Substitutions in a minibinder against an Rrf2 family regulator

The target is an Rrf2 family transcriptional regulator from Christensenella hongkongensis.

Target sequence: MQLTITTDYAIRLVLYLALNKGRIVPATEIAEKMGIPKKYLIATAHKVKAARLIKGHMGVRGGYSLMRKPEEISVLDIVTVTQGAIEIDRYRGRGENDSAPYAAHCPVKNFFRDIQQMIENRFGSMTIAQLMNTNET

Starting binder: DELERLYEEASRRFIRRIGRGKVDPGDLEEVREAYREVSELIARLERLLAEERDPDRRATIEFLLARSGYVRRRLAYILEKQ

Structure prediction before any mutation:
Amino acid sequence: MQLTITTDYAIRLVLYLALNKGRIVPATEIAEKMGIPKKYLIATAHKVKAARLIKGHMGVRGGYSLMRKPEEISVLDIVTVTQGAIEIDRYRGRGENDSAPYAAHCPVKNFFRDIQQMIENRFGSMTIAQLMNTNET
Amino acid sequence: DELERLYEEASRRFIRRIGRGKVDPGDLEEVREAYREVSELIARLERLLAEERDPDRRATIEFLLARSGYVRRRLAYILEKQ
Repeated sequence: MQLTITTDYAIRLVLYLALNKGRIVPATEIAEKMGIPKKYLIATAHKVKAARLIKGHMGVRGGYSLMRKPEEISVLDIVTVTQGAIEIDRYRGRGENDSAPYAAHCPVKNFFRDIQQMIENRFGSMTIAQLMNTNET
Repeated sequence: DELERLYEEASRRFIRRIGRGKVDPGDLEEVREAYREVSELIARLERLLAEERDPDRRATIEFLLARSGYVRRRLAYILEKQ
């Protein structure tokens, strides 16, 4: 699994909205300030709206606003809504290799399961609020 | 709206309890109860997805299934390692 450019743009979009909480932010402002190509911004925002993290506003004064508190939005939420569930072990989907004798107790399988847990926990514990604080330089 | 209610349930009960809030991993009965609760939620979401035809609402259901799946995998992992 590889992190996509859409995921990167989604994190930038949500982070900017969190830094500007309390107002509707025009799409052109987000694109300019966060370096997101305008053609990708609309598509990115559409995906992020499925997680109900942001709200779209129509009209000449339209744009986007944050729907959730920054401390309630994780990087895992954003990755998941933009590219689906994280799966390191592609052989462990819906049990395709569960019947293989070496796969059932293979040390390599256990290692990837542990890595999967570490990734889910790390991404799930990193919030937009934490990113707002760690961007202080 | 059932989707809205399920969204709020998933967000408030499971993310706070396991992600940033905590289910005590040393209390196996609490972990088993959480596992049953998230499994019931997943089943409800699967039934809703089977009937939902709107692409945007389907995307929201799929997101909730994936996020709830992380929670269930974590609980299963805790039960295995005990």

All structures and binding changes here are computed, by a model that judges predicted interfaces, and none is measured.

1. The starting binder, the first reference, receives Leu3Phe, Glu4Gln and Arg74Glu. In helix 1, Leu3 grazes target Arg52 and Glu4 forms a salt bridge with it; in helix 3, Arg74 hydrogen-bonds to target Asn121. The substitutions are predicted to weaken binding. Phe3 packs against target Arg52 and Glu74 against target Gln117, which probably fails to repay the lost polar contacts.

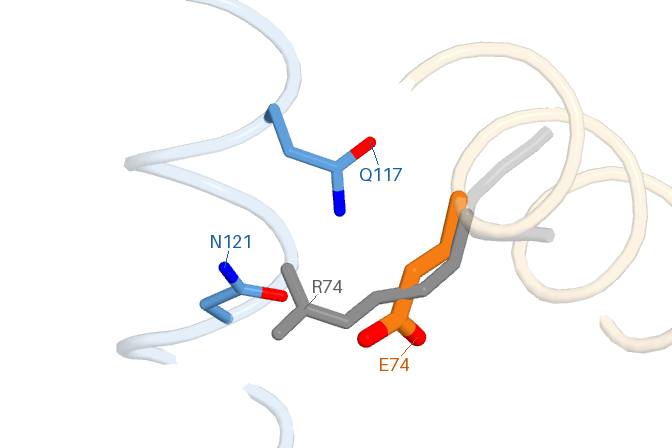
Arg74Glu near target Gln117 and Asn121, with the old side chain gray, the new one orange and target residues blue. Throughout, dashed lines are the polar contacts of just the one model drawn; some don't hold up in repeat predictions, and the text doesn't count them.

2. Leu3Tyr accompanies two charge reversals in helix 3, Arg73Glu and Glu80Arg. Leu3 brushes target Arg52, while Arg73 and Glu80 form salt bridges with target Glu120 and Arg113, respectively. By the model, this variant is far less likely to bind. Tyr3 finds no steady partner, both bridges vanish, and Arg80 sits near target Arg113, suggesting repulsion in place of attraction.

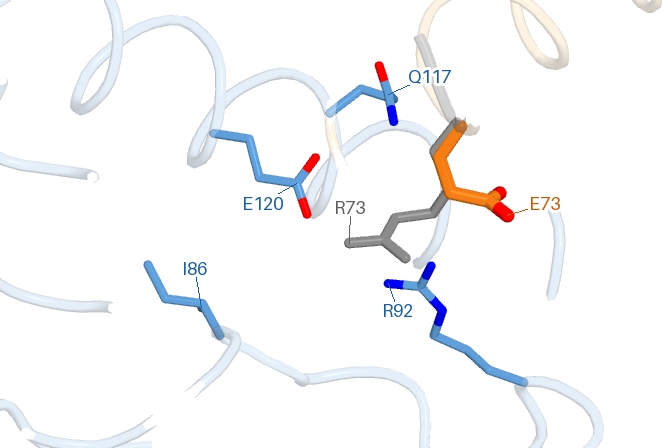
Arg73Glu with target Ile86, Arg92, Gln117 and Glu120.

3. Next come Tyr7Leu, Glu8Gly and Tyr70Arg. Tyr7 hydrogen-bonds to the backbone of target Ala51, Glu8 pairs with target Arg68, and Tyr70 lies against target Leu76, Thr80, Ala85 and Glu120. Binding is predicted to weaken greatly. The binder cannot be placed with confidence, perhaps because two packed rings are gone and glycine loosens helix 1.

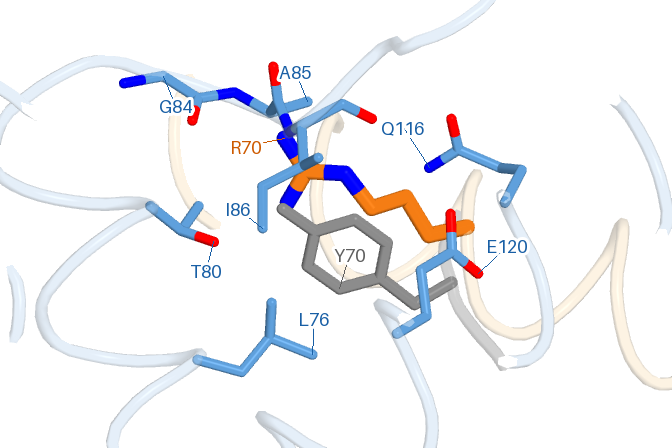
Tyr70Arg laid onto the reference pose, with target Leu76, Thr80, Ala85 and Glu120.

4. Arg67Thr and Glu80Met replace an arginine that skims target Asp77 and the acid paired with target Arg113. The model finds binding less likely. Thr67 makes only glancing contact, and Met80 rests against target Arg113 without complementing its charge. Binder Glu8 also loses its bridge to target Arg68, so poorer charge pairing is a plausible cause.

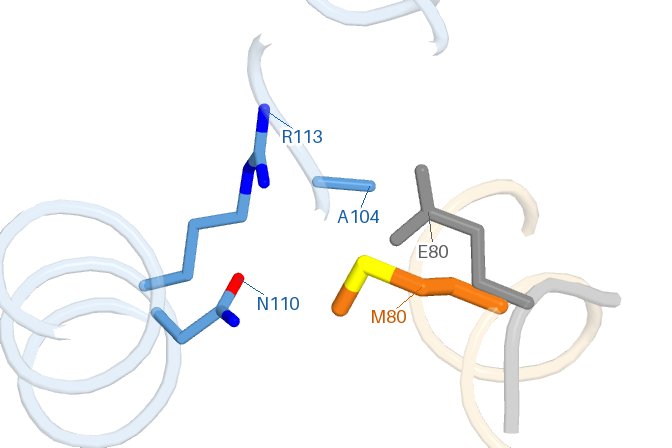
Glu80Met with target Ala104, Asn110 and Arg113.

5. Glu4Trp, Arg73Ala and Glu80Asp alter the salt-bridge partners of target Arg52, Glu120 and Arg113, respectively. Together they are predicted to weaken binding sharply. No reliable pose emerges. Two substitutions remove a charge, and aspartate, though still acidic, may be too short to reach its partner.

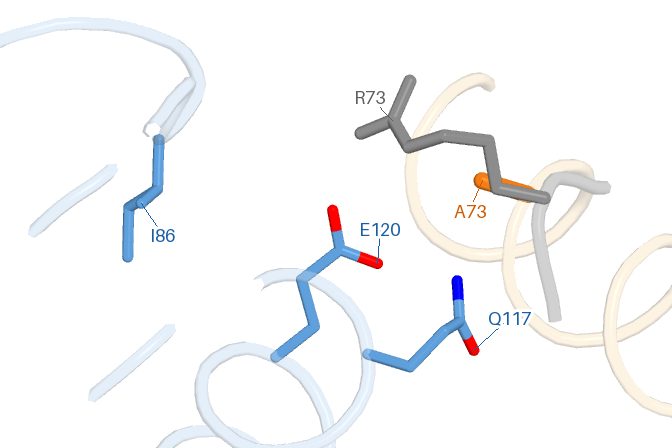
Arg73Ala laid onto the reference pose, with target Ile86, Gln117 and Glu120.

6. Phe63Arg and Tyr77Leu change two rings on helix 3. Phe63 covers target Ala51, Asp77, Thr80 and Val81; Tyr77 lies along target Arg113 and Gln117 and hydrogen-bonds to target Asp114. The variant is much less likely to bind, by the model. Its placement is uncertain, so lost aromatic packing is only a guess at the cause.

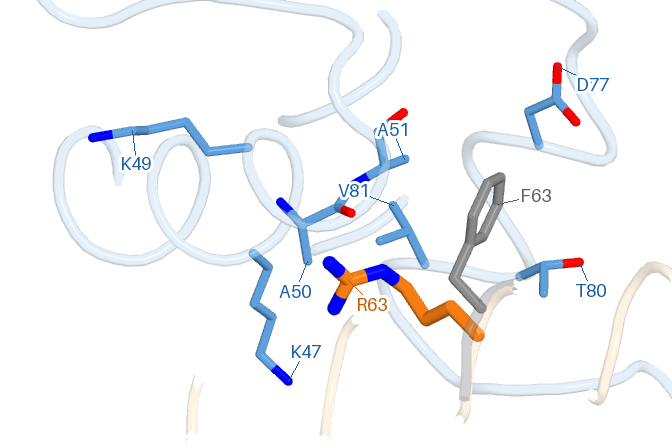
Phe63Arg laid onto the reference pose, with target Ala51, Asp77, Thr80 and Val81.

7. This variant carries Glu33Ala, Ala59Pro and Ala66Ile. Glu33, in helix 2, has no steady target contact; in helix 3, Ala59 grazes target Ala50 and Ala66 rests on target Ala85. The set is predicted to strengthen binding and becomes the reference. Pro59 packs against target Ala50, and Ile66 spans target Thr80 and Ala85, plausibly filling space that alanine leaves open. Binder Asp1 and Arg16 also gain bridges to target Arg52 and Glu72, so no single substitution can take the credit.

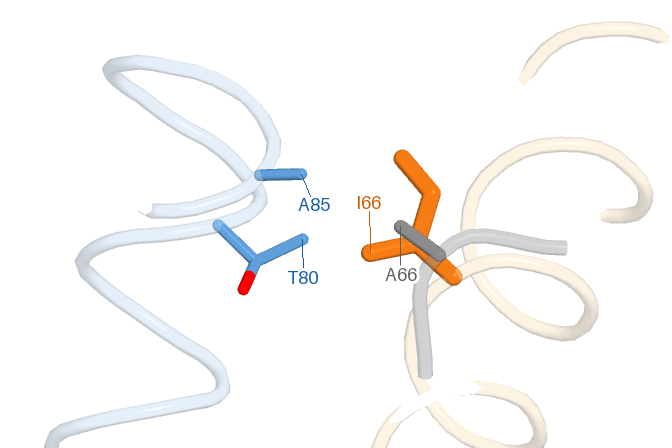
Ala66Ile with target Thr80 and Ala85.

8. Leu3Ile, Arg20Ala and Arg57Gln follow. Leu3 now packs against target Arg52, Arg57 holds a like charge near that residue, and Arg20 hydrogen-bonds to the backbone of target Glu71. Predicted binding is about unchanged, and the reference stays. Ile3 keeps the packing and Gln57 hydrogen-bonds to target Arg52, possibly offsetting the bond that Ala20 gives up.

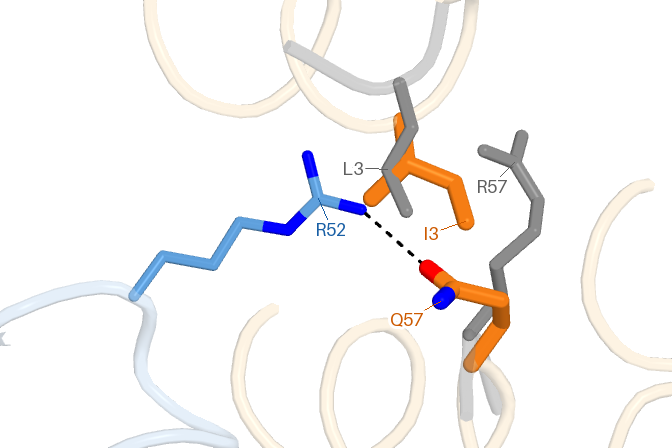
Leu3Ile and Arg57Gln with target Arg52.

9. Arg20Asn, Arg73Gln and Arg74Thr neutralize arginines that engage the target's Glu71 backbone, Glu120 and Asn121, respectively. By the model, binding becomes far less likely. The binder adopts a different pose, with Asn20 and Gln73 unengaged and Thr74 against target Leu3, Ile119 and Phe123. Since Arg20 seems dispensable in variant 8, the helix 3 arginines are the likelier anchors.

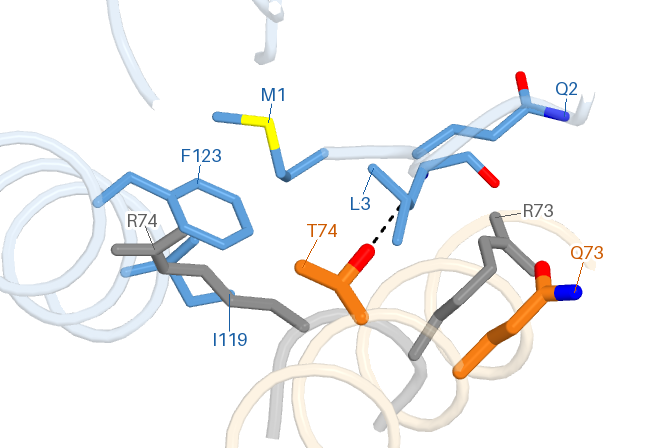
Arg74Thr and Arg73Gln, with the reference laid onto the variant's pose, near target Leu3, Ile119 and Phe123.

10. The substitutions are Tyr7Phe, Arg16Glu and Arg74Ala. Tyr7 hydrogen-bonds to the target's Ala51 backbone, Arg16 pairs with target Glu72, and Arg74 bonds to target Asn121. A large weakening is predicted. In an altered pose, Phe7 meets target Pro107, Val108, Phe111 and Phe112, and Ala74 meets target Ile119 and Phe123. The removed polar groups may help specify where the binder sits.

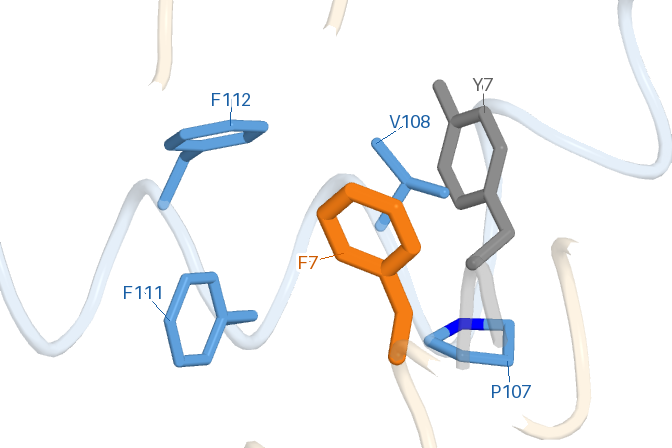
Tyr7Phe, with the reference laid onto the variant's pose, near target Pro107, Val108, Phe111 and Phe112.

11. Leu3Arg and Glu80Gly replace the residues that pack against target Arg52 and pair with target Arg113. They are predicted to weaken binding greatly. Neither new residue holds a contact, and binder Asp1, Glu4 and Tyr7 lose polar links to the target. Making the binder more positive probably suits these arginine-bearing patches poorly.

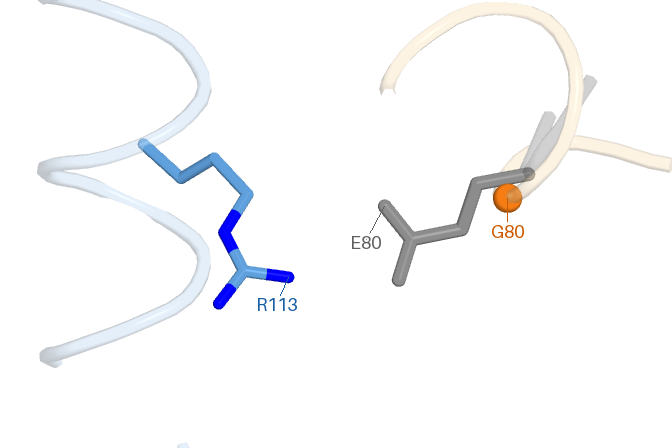
Glu80Gly with target Arg113.

12. Leu3His, Arg67Ala and Tyr77Phe come together. Leu3 leans on target Arg52, Arg67 now engages target Asp77 and the Glu72 backbone, and Tyr77 hydrogen-bonds to target Asp114. The model rates this variant much less likely to bind. It gives no dependable pose, but losing the arginine's charge and the tyrosine's hydroxyl could both contribute.

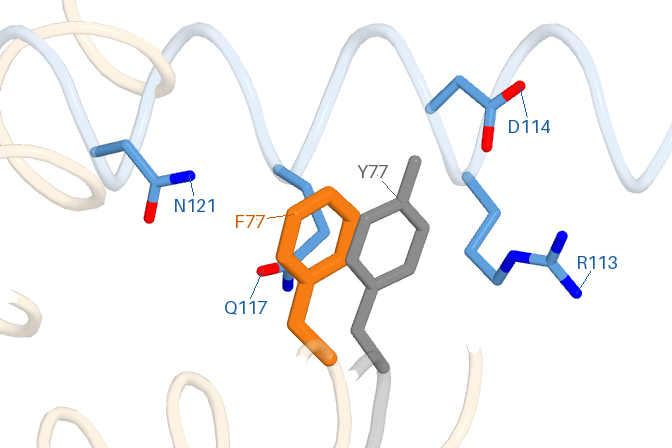
Tyr77Phe laid onto the reference pose, with target Arg113, Asp114 and Gln117.

13. Ala10Ser, Arg13Leu and Phe14His change helix 1 residues that lack steady target contacts. The variant is more likely to bind, by the model, and becomes the reference. His14 hydrogen-bonds to target Ser74 and binder Ile15 settles against target Glu72, while Ser10 and Leu13 stay unengaged. Binder Arg16 and Arg20 lose their polar links, so the gain may reflect a reseating of the helix.

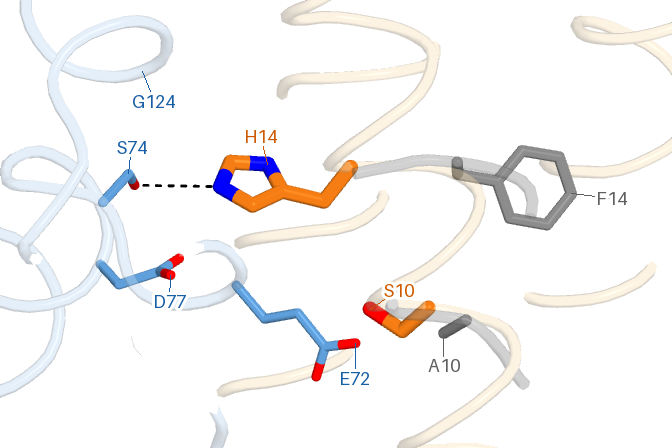
Phe14His and Ala10Ser, with the reference laid onto the variant's pose, near target Glu72, Ser74 and Asp77.

14. Phe63Leu and Ile66Val shrink two hydrophobic side chains. Phe63 contacts target Ala51, Asp77, Thr80 and Val81, and Ile66 contacts target Thr80 and Ala85. Predicted binding weakens sharply. Val66 keeps its partners, but Leu63 no longer reaches target Ala51 or Asp77, and binder Thr60 loses a backbone hydrogen bond to target Ala50. The missing ring is the likelier cause.

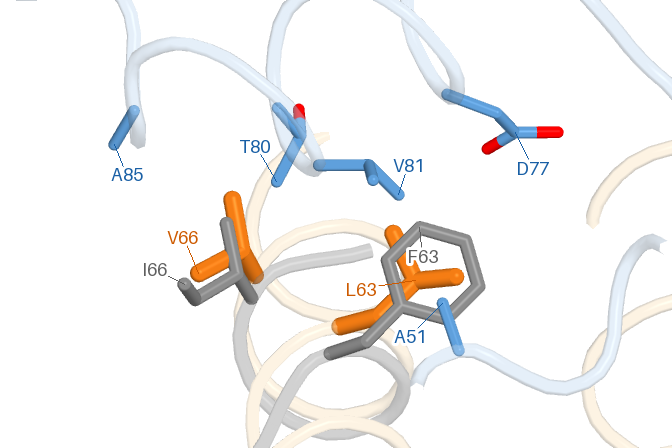
Phe63Leu and Ile66Val with target Ala51, Asp77, Thr80, Val81 and Ala85.

15. Ser11Gln, Arg73Asn and Glu80Gln introduce amides. Ser11 sits against target Glu72, while Arg73 and Glu80 pair with target Glu120 and Arg113. The variant is less likely to bind, by the model. The glutamines only brush the old partners, and Asn73 rests on target Arg92. Neutral amides appear not to replace the salt bridges, though binder His14, Thr60 and Arg67 also lose hydrogen bonds.

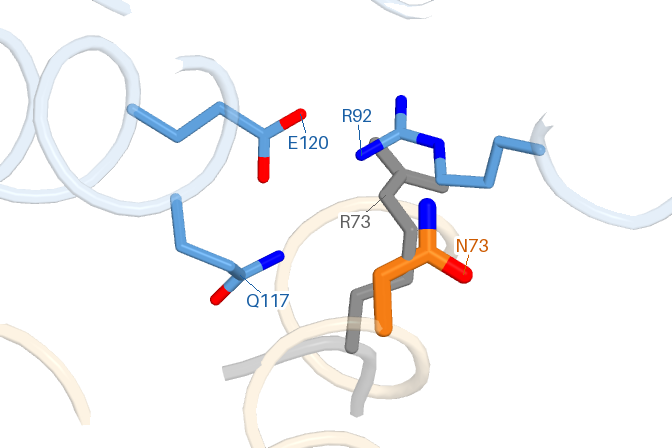
Arg73Asn with target Arg92, Gln117 and Glu120.

16. His14Phe restores the original ring, alongside Arg17Val. His14 hydrogen-bonds to target Ser74, and Arg17 to the backbone of target Glu120. The pair is predicted to strengthen binding and is carried into the reference. Phe14 now packs against target Ser74, Leu76 and Gly124, Val17 has no steady partner, and binder Arg74 gains a hydrogen bond to target Gln117. The same ring is idle before variant 13, so its value probably depends on its altered neighbors.

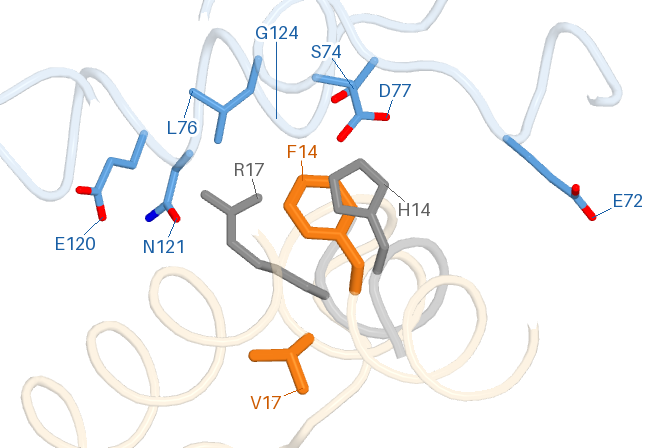
His14Phe and Arg17Val with target Ser74, Leu76, Glu120 and Gly124.

17. The next variant has Tyr7Arg, Gly19Lys and Phe63Leu. Tyr7 engages target Ala51 and Arg68, Gly19 skims target Gly124 and Ser125, and Phe63 covers target Ala51, Asp77 and Thr80. The model makes binding far less likely. Lys19 gains a hydrogen bond to the target's Glu71 backbone, but Arg7 brings a like charge to target Arg68. Leu63 again misses target Ala51 and Asp77, supporting a need for the ring.

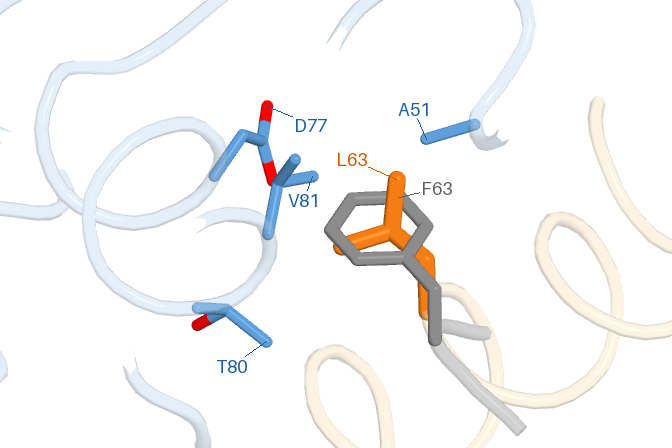
Phe63Leu with target Ala51, Asp77, Thr80 and Val81.

18. Arg16Glu joins Ile66Met and Tyr70Lys. Arg16 is now unengaged, Ile66 spans target Thr80 and Ala85, and Tyr70 packs against target Leu76, Ala85 and Glu120 while hydrogen-bonding to target Thr80. The substitutions are predicted to weaken binding. Glu16 stays free, and Lys70 bonds to the backbone of target Gly84. Both Met66 and Lys70 touch target Thr80 but leave target Ala85, suggesting that flexible chains cover this patch less well.

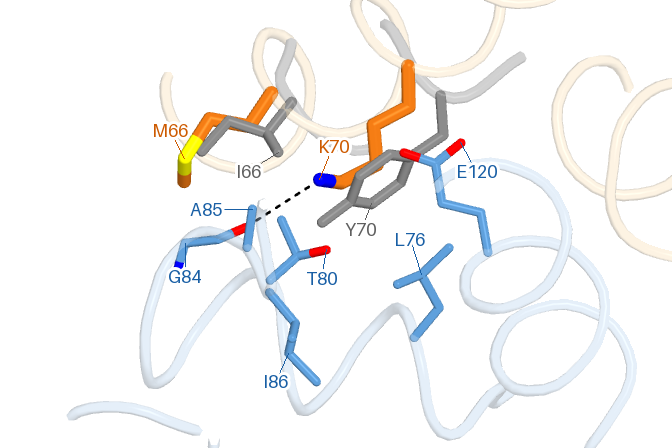
Tyr70Lys and Ile66Met with target Leu76, Thr80, Gly84 and Ala85.

The best design is variant 16, which by the model is far more likely to bind than the start. It carries Ala10Ser, Arg13Leu, Arg17Val, Glu33Ala, Ala59Pro and Ala66Ile.

Final binder: DELERLYEESSRLFIRVIGRGKVDPGDLEEVRAAYREVSELIARLERLLAEERDPDRRPTIEFLLIRSGYVRRRLAYILEKQ

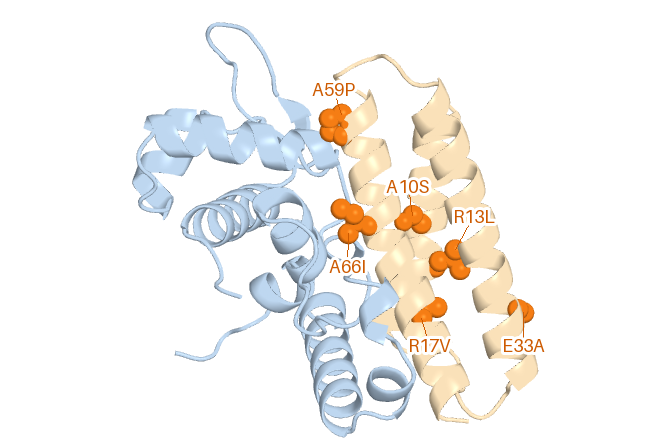
The final complex, with the target pale blue, the binder pale orange and side chains that differ from the start as orange spheres.

The predictions favor a hydrophobic center of binder Phe63, Ile66 and Tyr70 around target Thr80, extended by binder Phe14 toward target Leu76. They also favor tyrosines at binder positions 7 and 77, which combine packing with hydrogen bonds to target Ala51 and Asp114. Around these, they favor matched charges: binder Asp1, Glu4 and Glu80 facing the target's Arg52, Arg68 and Arg113, and binder Arg67 and Arg73 facing its Asp77 and Glu120, with binder Arg74 reaching target Gln117 and Asn121.

The model disfavors losing the ring at binder position 63, putting basic residues at 7 or 70, and replacing Arg73, Arg74 or Glu80. Every variant combines substitutions, so these preferences are inferences, firmest where they recur, as at positions 63, 73 and 80.